Our target is the protein ZBED8, from an arthropod, or possibly one domain of it: MSKKRKYDESYVKYGFCCMKESDDVEKPQCFLCGKVLANASMKPAKLIEHLKSLHPENASKDLEFFTKKKAQFSKSGTLTKLGFGIPQKPLVEASFRVAYRIAKSKKLHTIGETLIKPCALEMVELVCGLEQRKKLVAIPLSNDVIQSRIVEISCI

We start from this 85-residue minibinder: HLSKSERKKLAKQLKVLVASMKASKRTASANFKRQIAQAEQLAAENGQDPDIQAIIYALKSGKLDVEDGFDQAIFDAENRIDDLQ

Folding the sequences together gives this model.
């Protein structure tokens, strides 16, 4: 029975709402960028640090601003669940998903080009054949592309 | 169930671990601060280039992510120490 921090509705003024994962542990979620922080960061000092570091233009806004942004965030999430998100071509989607995994694992952006793509091409050629390998060659996994995608995702 | 002596020994080991994690967090935070300062200087020298600004944002976000991970691990370890005492 570990101690867990609880969400306080006053945290809306810092740009955070409550997110529960499947284990009922509450986590603060920034509704300006969607980032979810650990339960240990459920305290004003950590929430203010995130706001000031990543959203400095919003740091001095009032409660009405944050309440409106929270409502917009909730509405946007509902539209995504109904399938109104922007579709991506399969190659670009694959590139972003690989970049996301690299960023989440805290690995260097260079492993996309030096490890992931060569391994994936070898596996696909051996299991599925040369024709399927050719389809994967076009996935954009160069160092510059992965770095750019990590930057775009790192509203994480 | 641990004896009083076993709880005291484990709590002592966890306190050493917490101190180590706090030191690692300080090192990681200092490394991010240096990279951010270098990138901010480069942006100032290049008219606040949007590509450099994006790199600064990624570094700041990464710094907070690493600190968040350390803070969670430290919080959990400190709770275990409290439970043992």
């Amino acid at each position: 029975m570990s101690k867990k921090r609880k969400y306080d509705e006053s945290y809306v003024k810092y740009g955070f709402c409550c997110m529960k994962e499947s284990d009922d542990v509450e986590k603060p979620q920034c509704f300006l960028c969607g980032k979810v922080l650990a339960n240990a960061s459920m305290k004003p000092a950590k929430l203010i640090e995130h706001l000031k570091s990543l959203h400095p233009e919003n740091a001095s806004k009032d409660l009405e601003f944050f309440t409106k942004k929270k409502a917009q965030f909730s509405k946007s999430g509902t539209l995504t669940k109904l399938g109104f998100g922007i579709p991506q071509k399969p190659l670009v989607e694959a590139s972003f998903r690989v970049a996301y995994r690299i960023a989440k694992s805290k690995k260097l952006h260079t492993i996309g080009e030096t490890l992931i793509k060569p391994c994936a091409l070898e596996m696909v050629e051996l299991v599925c054949g040369l024709e399927q390998r050719k389809k994967l060659v076009a996935i954009p996994l160069s160092n510059d592309v992965i770095q750019s995608r990590i930057v775009e995702i790192s509203c994480i | 169930h641990l004896s009083k002596s076993e709880r005291k020994k484990l709590a002592k080991q966890l306190k050493v671990l917490v101190a180590s994690m706090k030191a690692s967090k300080r090192t990681a935070s200092a490394n991010f601060k240096r990279q951010i300062a270098q990138a901010e200087q480069l942006a100032a020298e290049n008219g606040q280039d949007p590509d450099i600004q994006a790199i600064i944002y990624a570094l700041k976000s990464g710094k907070l992510d690493v600190e968040d991970g350390f803070d969670q691990a430290i919080f959990d370890a400190e709770n275990r120490i409290d439970d043992l005492q």

The site spans several stretches of the target. Near the N-terminus sits a basic loop with Lys3, Lys4 and Arg5. A loop-and-helix segment runs from Lys35 to Leu54, and a further helical patch lies between Glu93 and Tyr100.

Every structure and outcome here comes from computational prediction, and nothing has been measured. Each design modifies the running best, initially our starting binder, which the model cannot place confidently on the target. Swaps lie in the binder's second helix unless I say otherwise.

## Position 67

E67L weakens predicted binding. Leucine replaces a negative charge with hydrocarbon, but neither version docks convincingly, so we have no contacts to explain why.

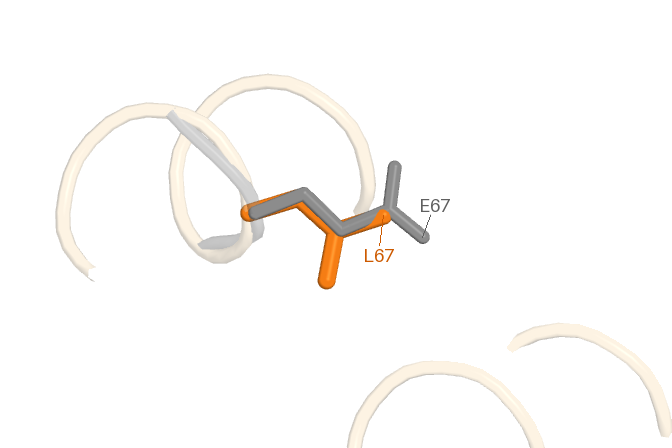
E67L, with no target residue close enough to draw; close-ups show old side chains in gray, new ones in orange and target residues in blue. These views use one predicted model apiece and draw its polar contacts as dashes; only those that persist from model to model count as bonds in the text.

## Positions 68 and 71

The D68T/D71W variant probably binds worse, the model suggests. It loses acidic groups and gains a bulky ring. Its placement stays uncertain, and we cannot separate the swaps.

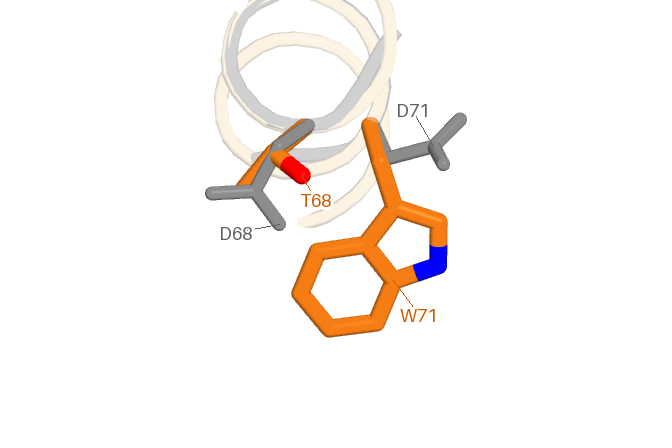
D68T/D71W, with no target residue close enough to draw.

## Positions 71 and 82

With D71R/D82A in place, the binder is predicted to underperform the running best. The pose remains unresolved. Added positive charge may suit this lysine-rich site poorly, but that is only an inference.

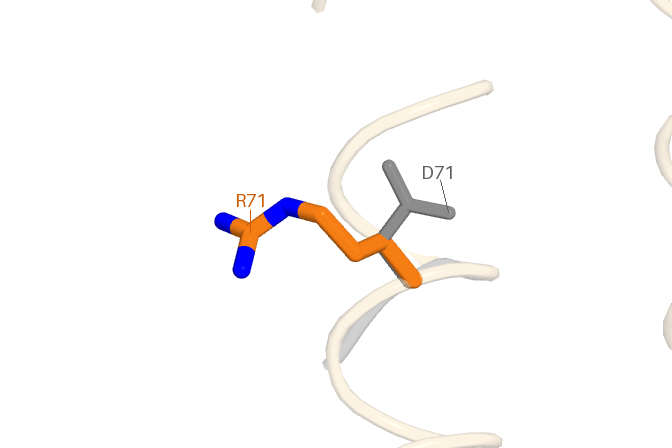
D71R, with no target residue close enough to draw.

## Positions 61 and 65

Under S61F/D65Q, we expect the interaction to be disfavoured. A small polar side chain turns aromatic and an acid turns neutral, with no reliable pose to tell us which matters.

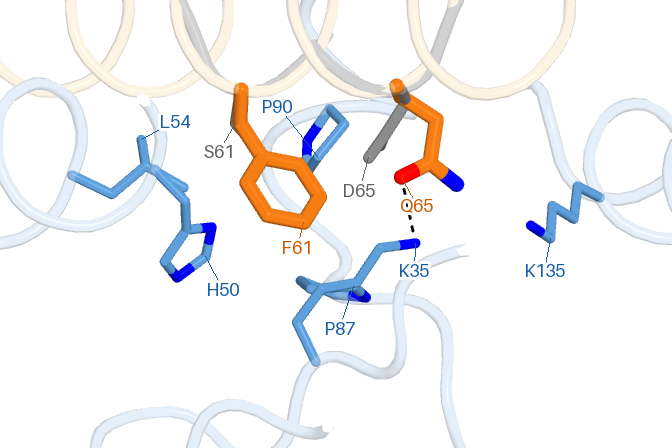
S61F/D65Q, with target residues including Lys35, His50 and Leu54.

## Position 66

V66I is likely a wash in the prediction. The slightly larger isoleucine finds no consistent partner on the target, so we keep valine.

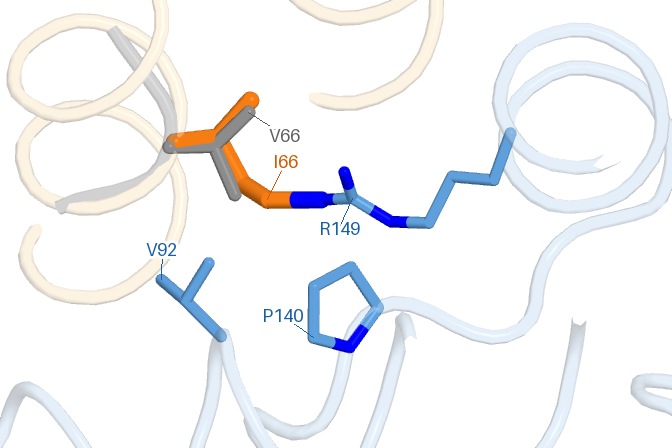
V66I, with target Val92, Pro140 and Arg149.

## Position 57

Y57E lowers the computed affinity. An aromatic ring gives way to a carboxylate, so extra negative charge does not help everywhere. Docking is too uncertain to say more.

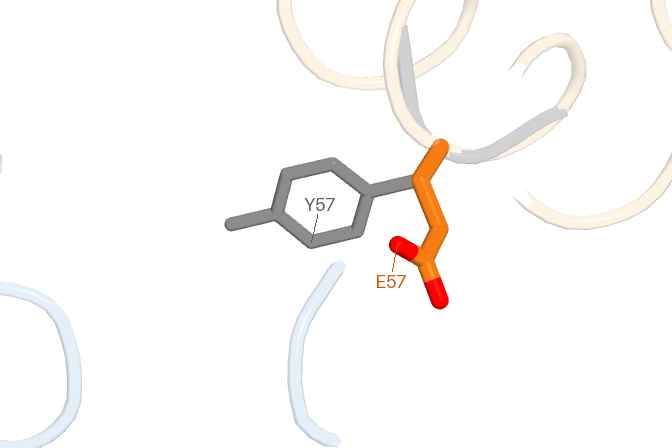
Y57E, with no target residue close enough to draw.

## Position 75

The F75A variant probably binds worse, by the model's estimate. Alanine removes a broad packing surface, though without a trustworthy pose we cannot yet identify its partners.

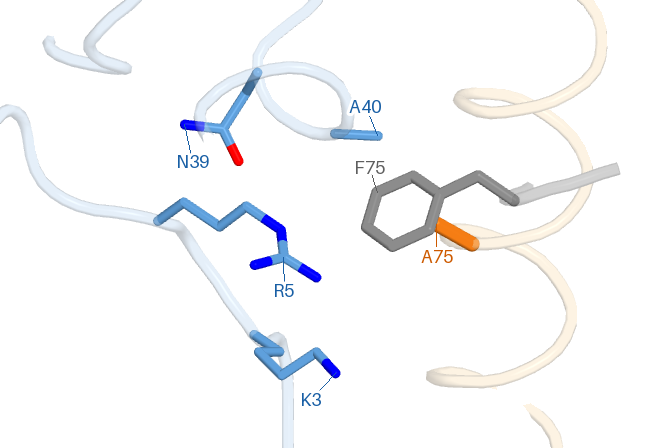
F75A, with target Lys3, Arg5, Asn39 and Ala40.

## Position 82

With D82E, the binder appears to match the running best in predicted binding. The longer acid forms a salt bridge with target Lys3, but brings no clear gain, so aspartate stays.

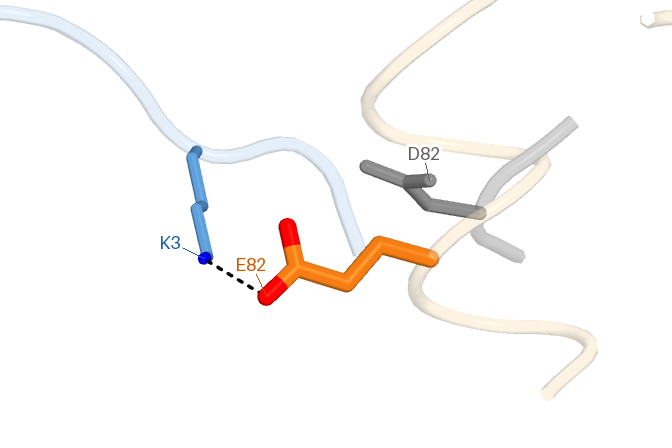
D82E, with target Lys3.

## Position 65

Under D65K, the modelled interaction is disfavoured. This reverses a charge, and again no dependable pose emerges to explain the result.

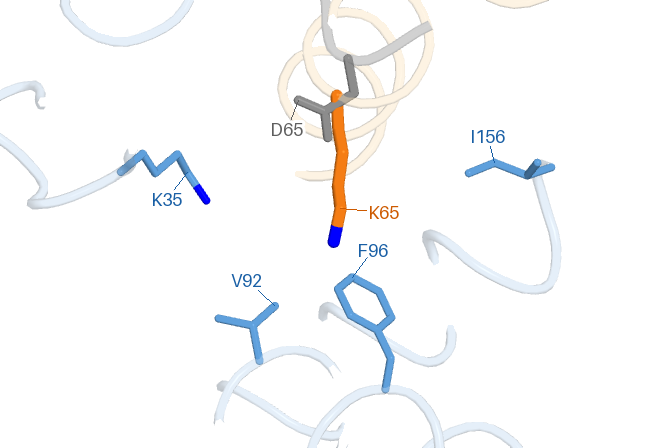
D65K, with target Lys35, Val92, Phe96 and Ile156.

## Position 71

D71E is a predicted improvement. Where we had no settled pose, the binder's Glu71 now packs against target Ala40 and Lys46 and forms a salt bridge with Lys43. The charge is unchanged, so the extra methylene's reach is the plausible cause. This becomes the running best.

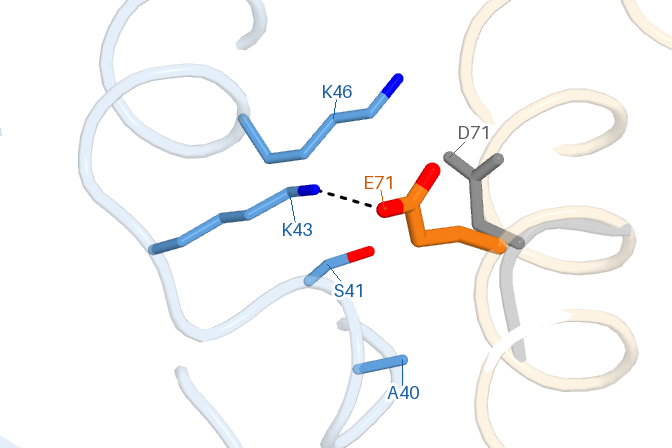
D71E, with target Ala40, Ser41, Lys43 and Lys46.

## Positions 51 and 54

D51A/A54W greatly strengthens predicted binding. Neither original residue touches the target consistently, nor does the new Ala51, but the binder's Trp54 rests against target Phe96. The pose shifts, and binder Ser61 now meets target Leu54. Aromatic packing is an attractive explanation, although losing the acid could also contribute. We carry both swaps forward.

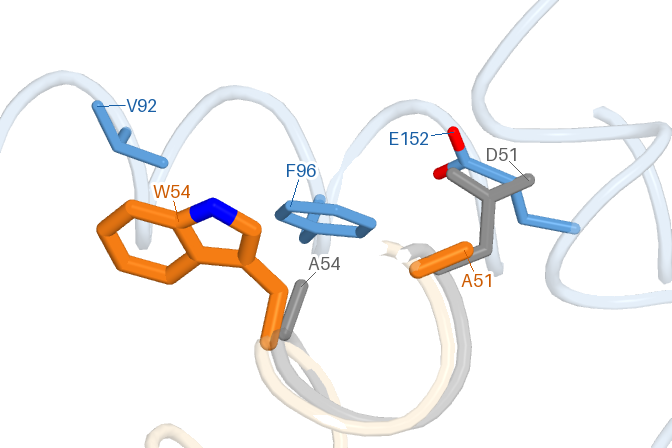
D51A/A54W, with target Val92, Phe96 and Glu152.

## Positions 65 and 82

The D65G/D82N variant is predicted to bind worse. In the running best, binder Asp65 pairs with target Lys35, and binder Asp82 with target Lys3. Both salt bridges vanish, and the binder shifts, bringing its Asp76 to target Lys4. That new pairing apparently cannot compensate. Glycine may also loosen the helix.

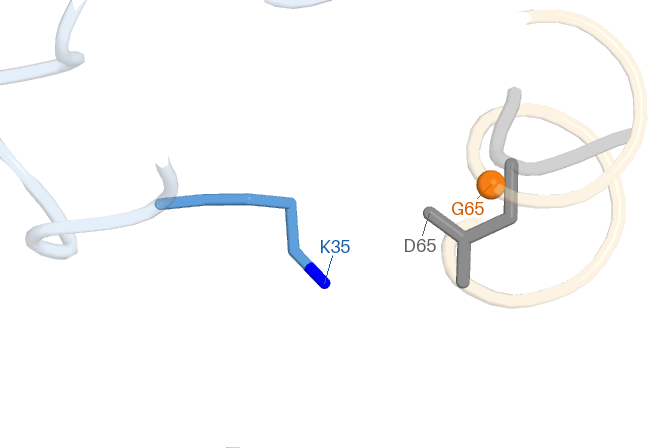
D65G, with target Lys35.

## Position 75 again

With F75R, the binder falls far below the running best in the prediction. Its Phe75 lies against target Lys3, Arg5 and Ala40; with arginine, the model can no longer place the binder reliably. A ring can pack along basic side chains, whereas arginine probably repels them. Since alanine also fared worse, losing the ring itself seems to matter.

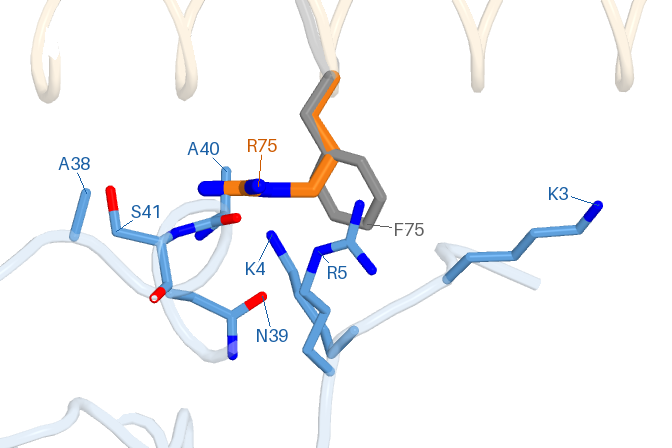
F75R, with target residues including Lys3, Lys4, Arg5 and Ala40.

## Position 71 again

Under E71I, the computed interaction is strongly disfavoured. The glutamate packs on target Ala40 and pairs with Lys43. Isoleucine offers hydrocarbon but no charge, and the pose becomes uncertain, suggesting that packing alone is insufficient here.

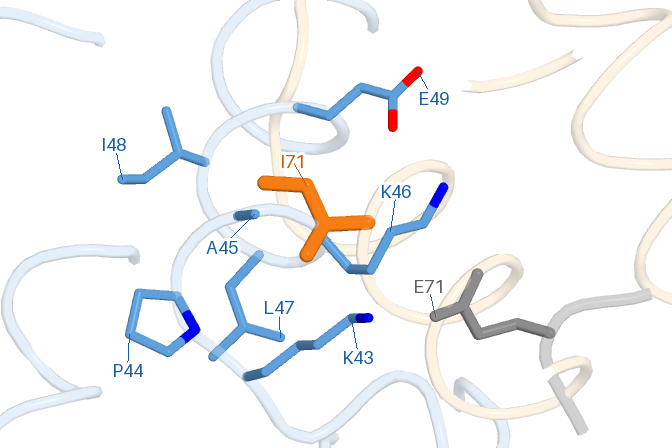
E71I, with target residues including Lys43, Lys46 and Glu49.

## Positions 39 and 51

A39K/A51W is likely an improvement, according to the model. Binder position 39, in the first helix, has no lasting target contact before or after. Position 51 goes from having no partner to packing its tryptophan against target Arg97 and Tyr100, both good surfaces for a broad ring. The pose shifts, and binder Trp54 gains contact with target Glu93. The contacts point toward Trp51, but neither swap is tested alone. Both join the running best.

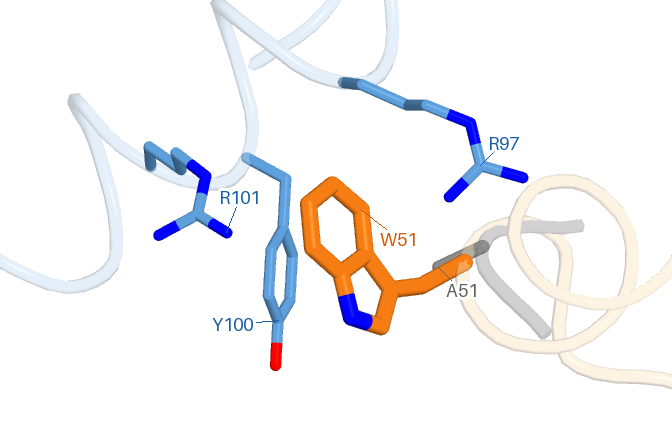
A51W, with target Arg97, Tyr100 and Arg101.

## Revisiting position 71

E71D weakens predicted binding. Aspartate forms a salt bridge with target Lys46, but gives up glutamate's bridge to Lys43 and its packing on Ala40 and Lys46. Binder Glu67 also loses its own bridge to that lysine. The longer acid seems to let these neighbouring charges each find a partner.

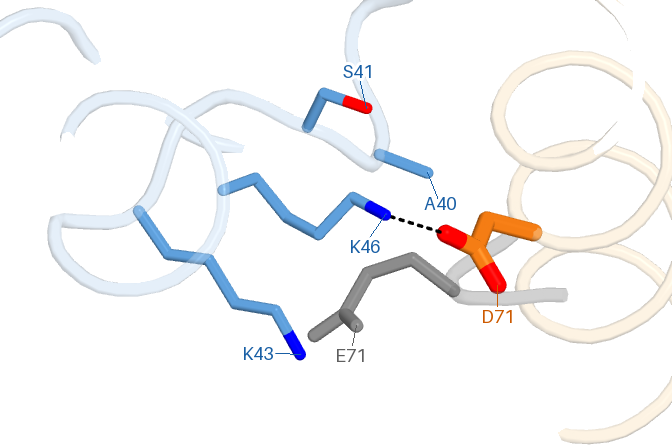
E71D, with target Ala40, Ser41, Lys43 and Lys46.

## Position 67 again

The E67R variant probably binds far worse, the calculation indicates. Binder Glu67 pairs with target Lys46 while sitting close to the like charge of target Glu49. Arginine might relieve that repulsion, yet no stable placement is found. Together with the leucine result, this suggests the attraction to the lysine matters more.

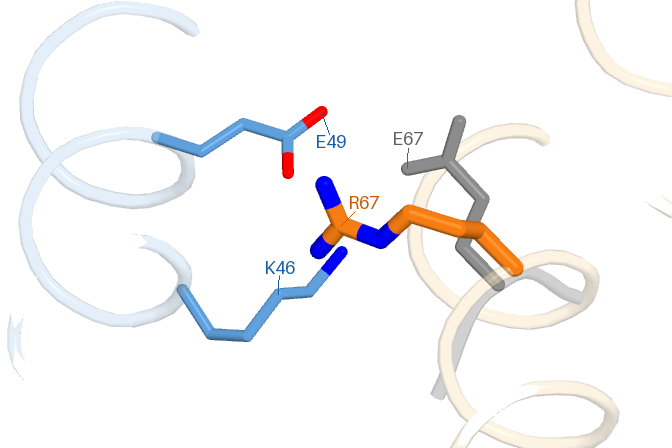
E67R, with target Lys46 and Glu49.

## Position 72

With Q72W, the binder is expected to trail the running best by a wide margin. Glutamine packs on target Ala38 and Ala40 and hydrogen-bonds to the backbone of Asn39 and Ala40. Tryptophan keeps only the Ala38 contact, and binder Glu71 loses its packing on Ala40 too. This spot appears to need a slim polar side chain.

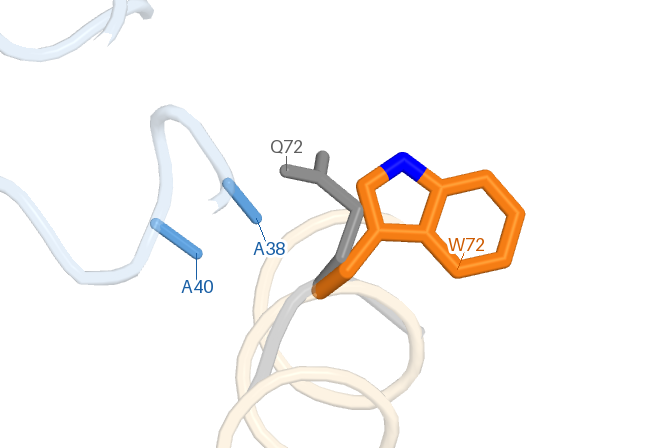
Q72W, with target Ala38 and Ala40.

## What this target wants

The best design overall carries A39K/D51W/A54W/D71E: HLSKSERKKLAKQLKVLVASMKASKRTASANFKRQIAQKEQLAAENGQDPWIQWIIYALKSGKLDVEDGFEQAIFDAENRIDDLQ

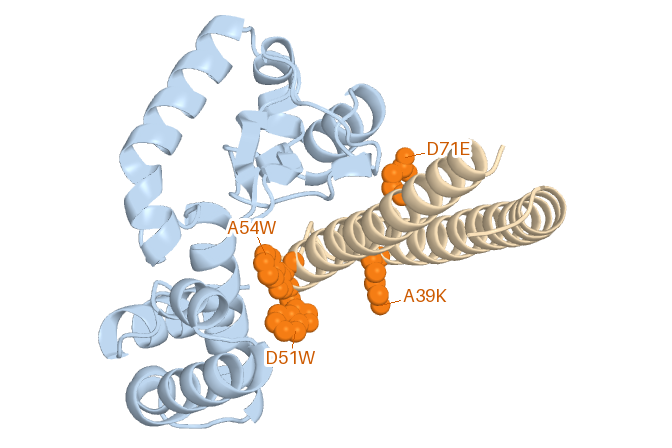
The final complex, with the target in pale blue, the binder in pale orange and side chains changed from the start as orange spheres.

Its interface is confidently modelled, and its predicted binding is far better than the start's. The second helix carries nearly all the contacts.

At one end, the predictions favour large aromatics: binder Trp51 against target Arg97 and Tyr100, and binder Trp54 against target Glu93. In the middle, the binder's Tyr57, Ser61 and Leu64 gather around the target's Leu54, although of these only Tyr57 is tested alone.

Further along, they favour acids facing lysines: binder Asp65 toward target Lys35, binder Glu67 toward target Lys46, and binder Glu71 toward target Lys43. Length matters at position 71, while either acid appears to serve at position 82, opposite target Lys3.

Among these charges, they favour keeping binder Gln72, which hydrogen-bonds to the target's backbone, and binder Phe75, which packs against the basic N-terminal loop. Binder Asp68 also bonds to the target, at Ser41 and the Ala38 backbone, though its contribution is never isolated.

Finally, the predictions argue against positive charge at binder positions 65, 67 and 75, hydrophobic replacements for the acids at 67 and 71, an acid at 57, and a bulky ring at 72.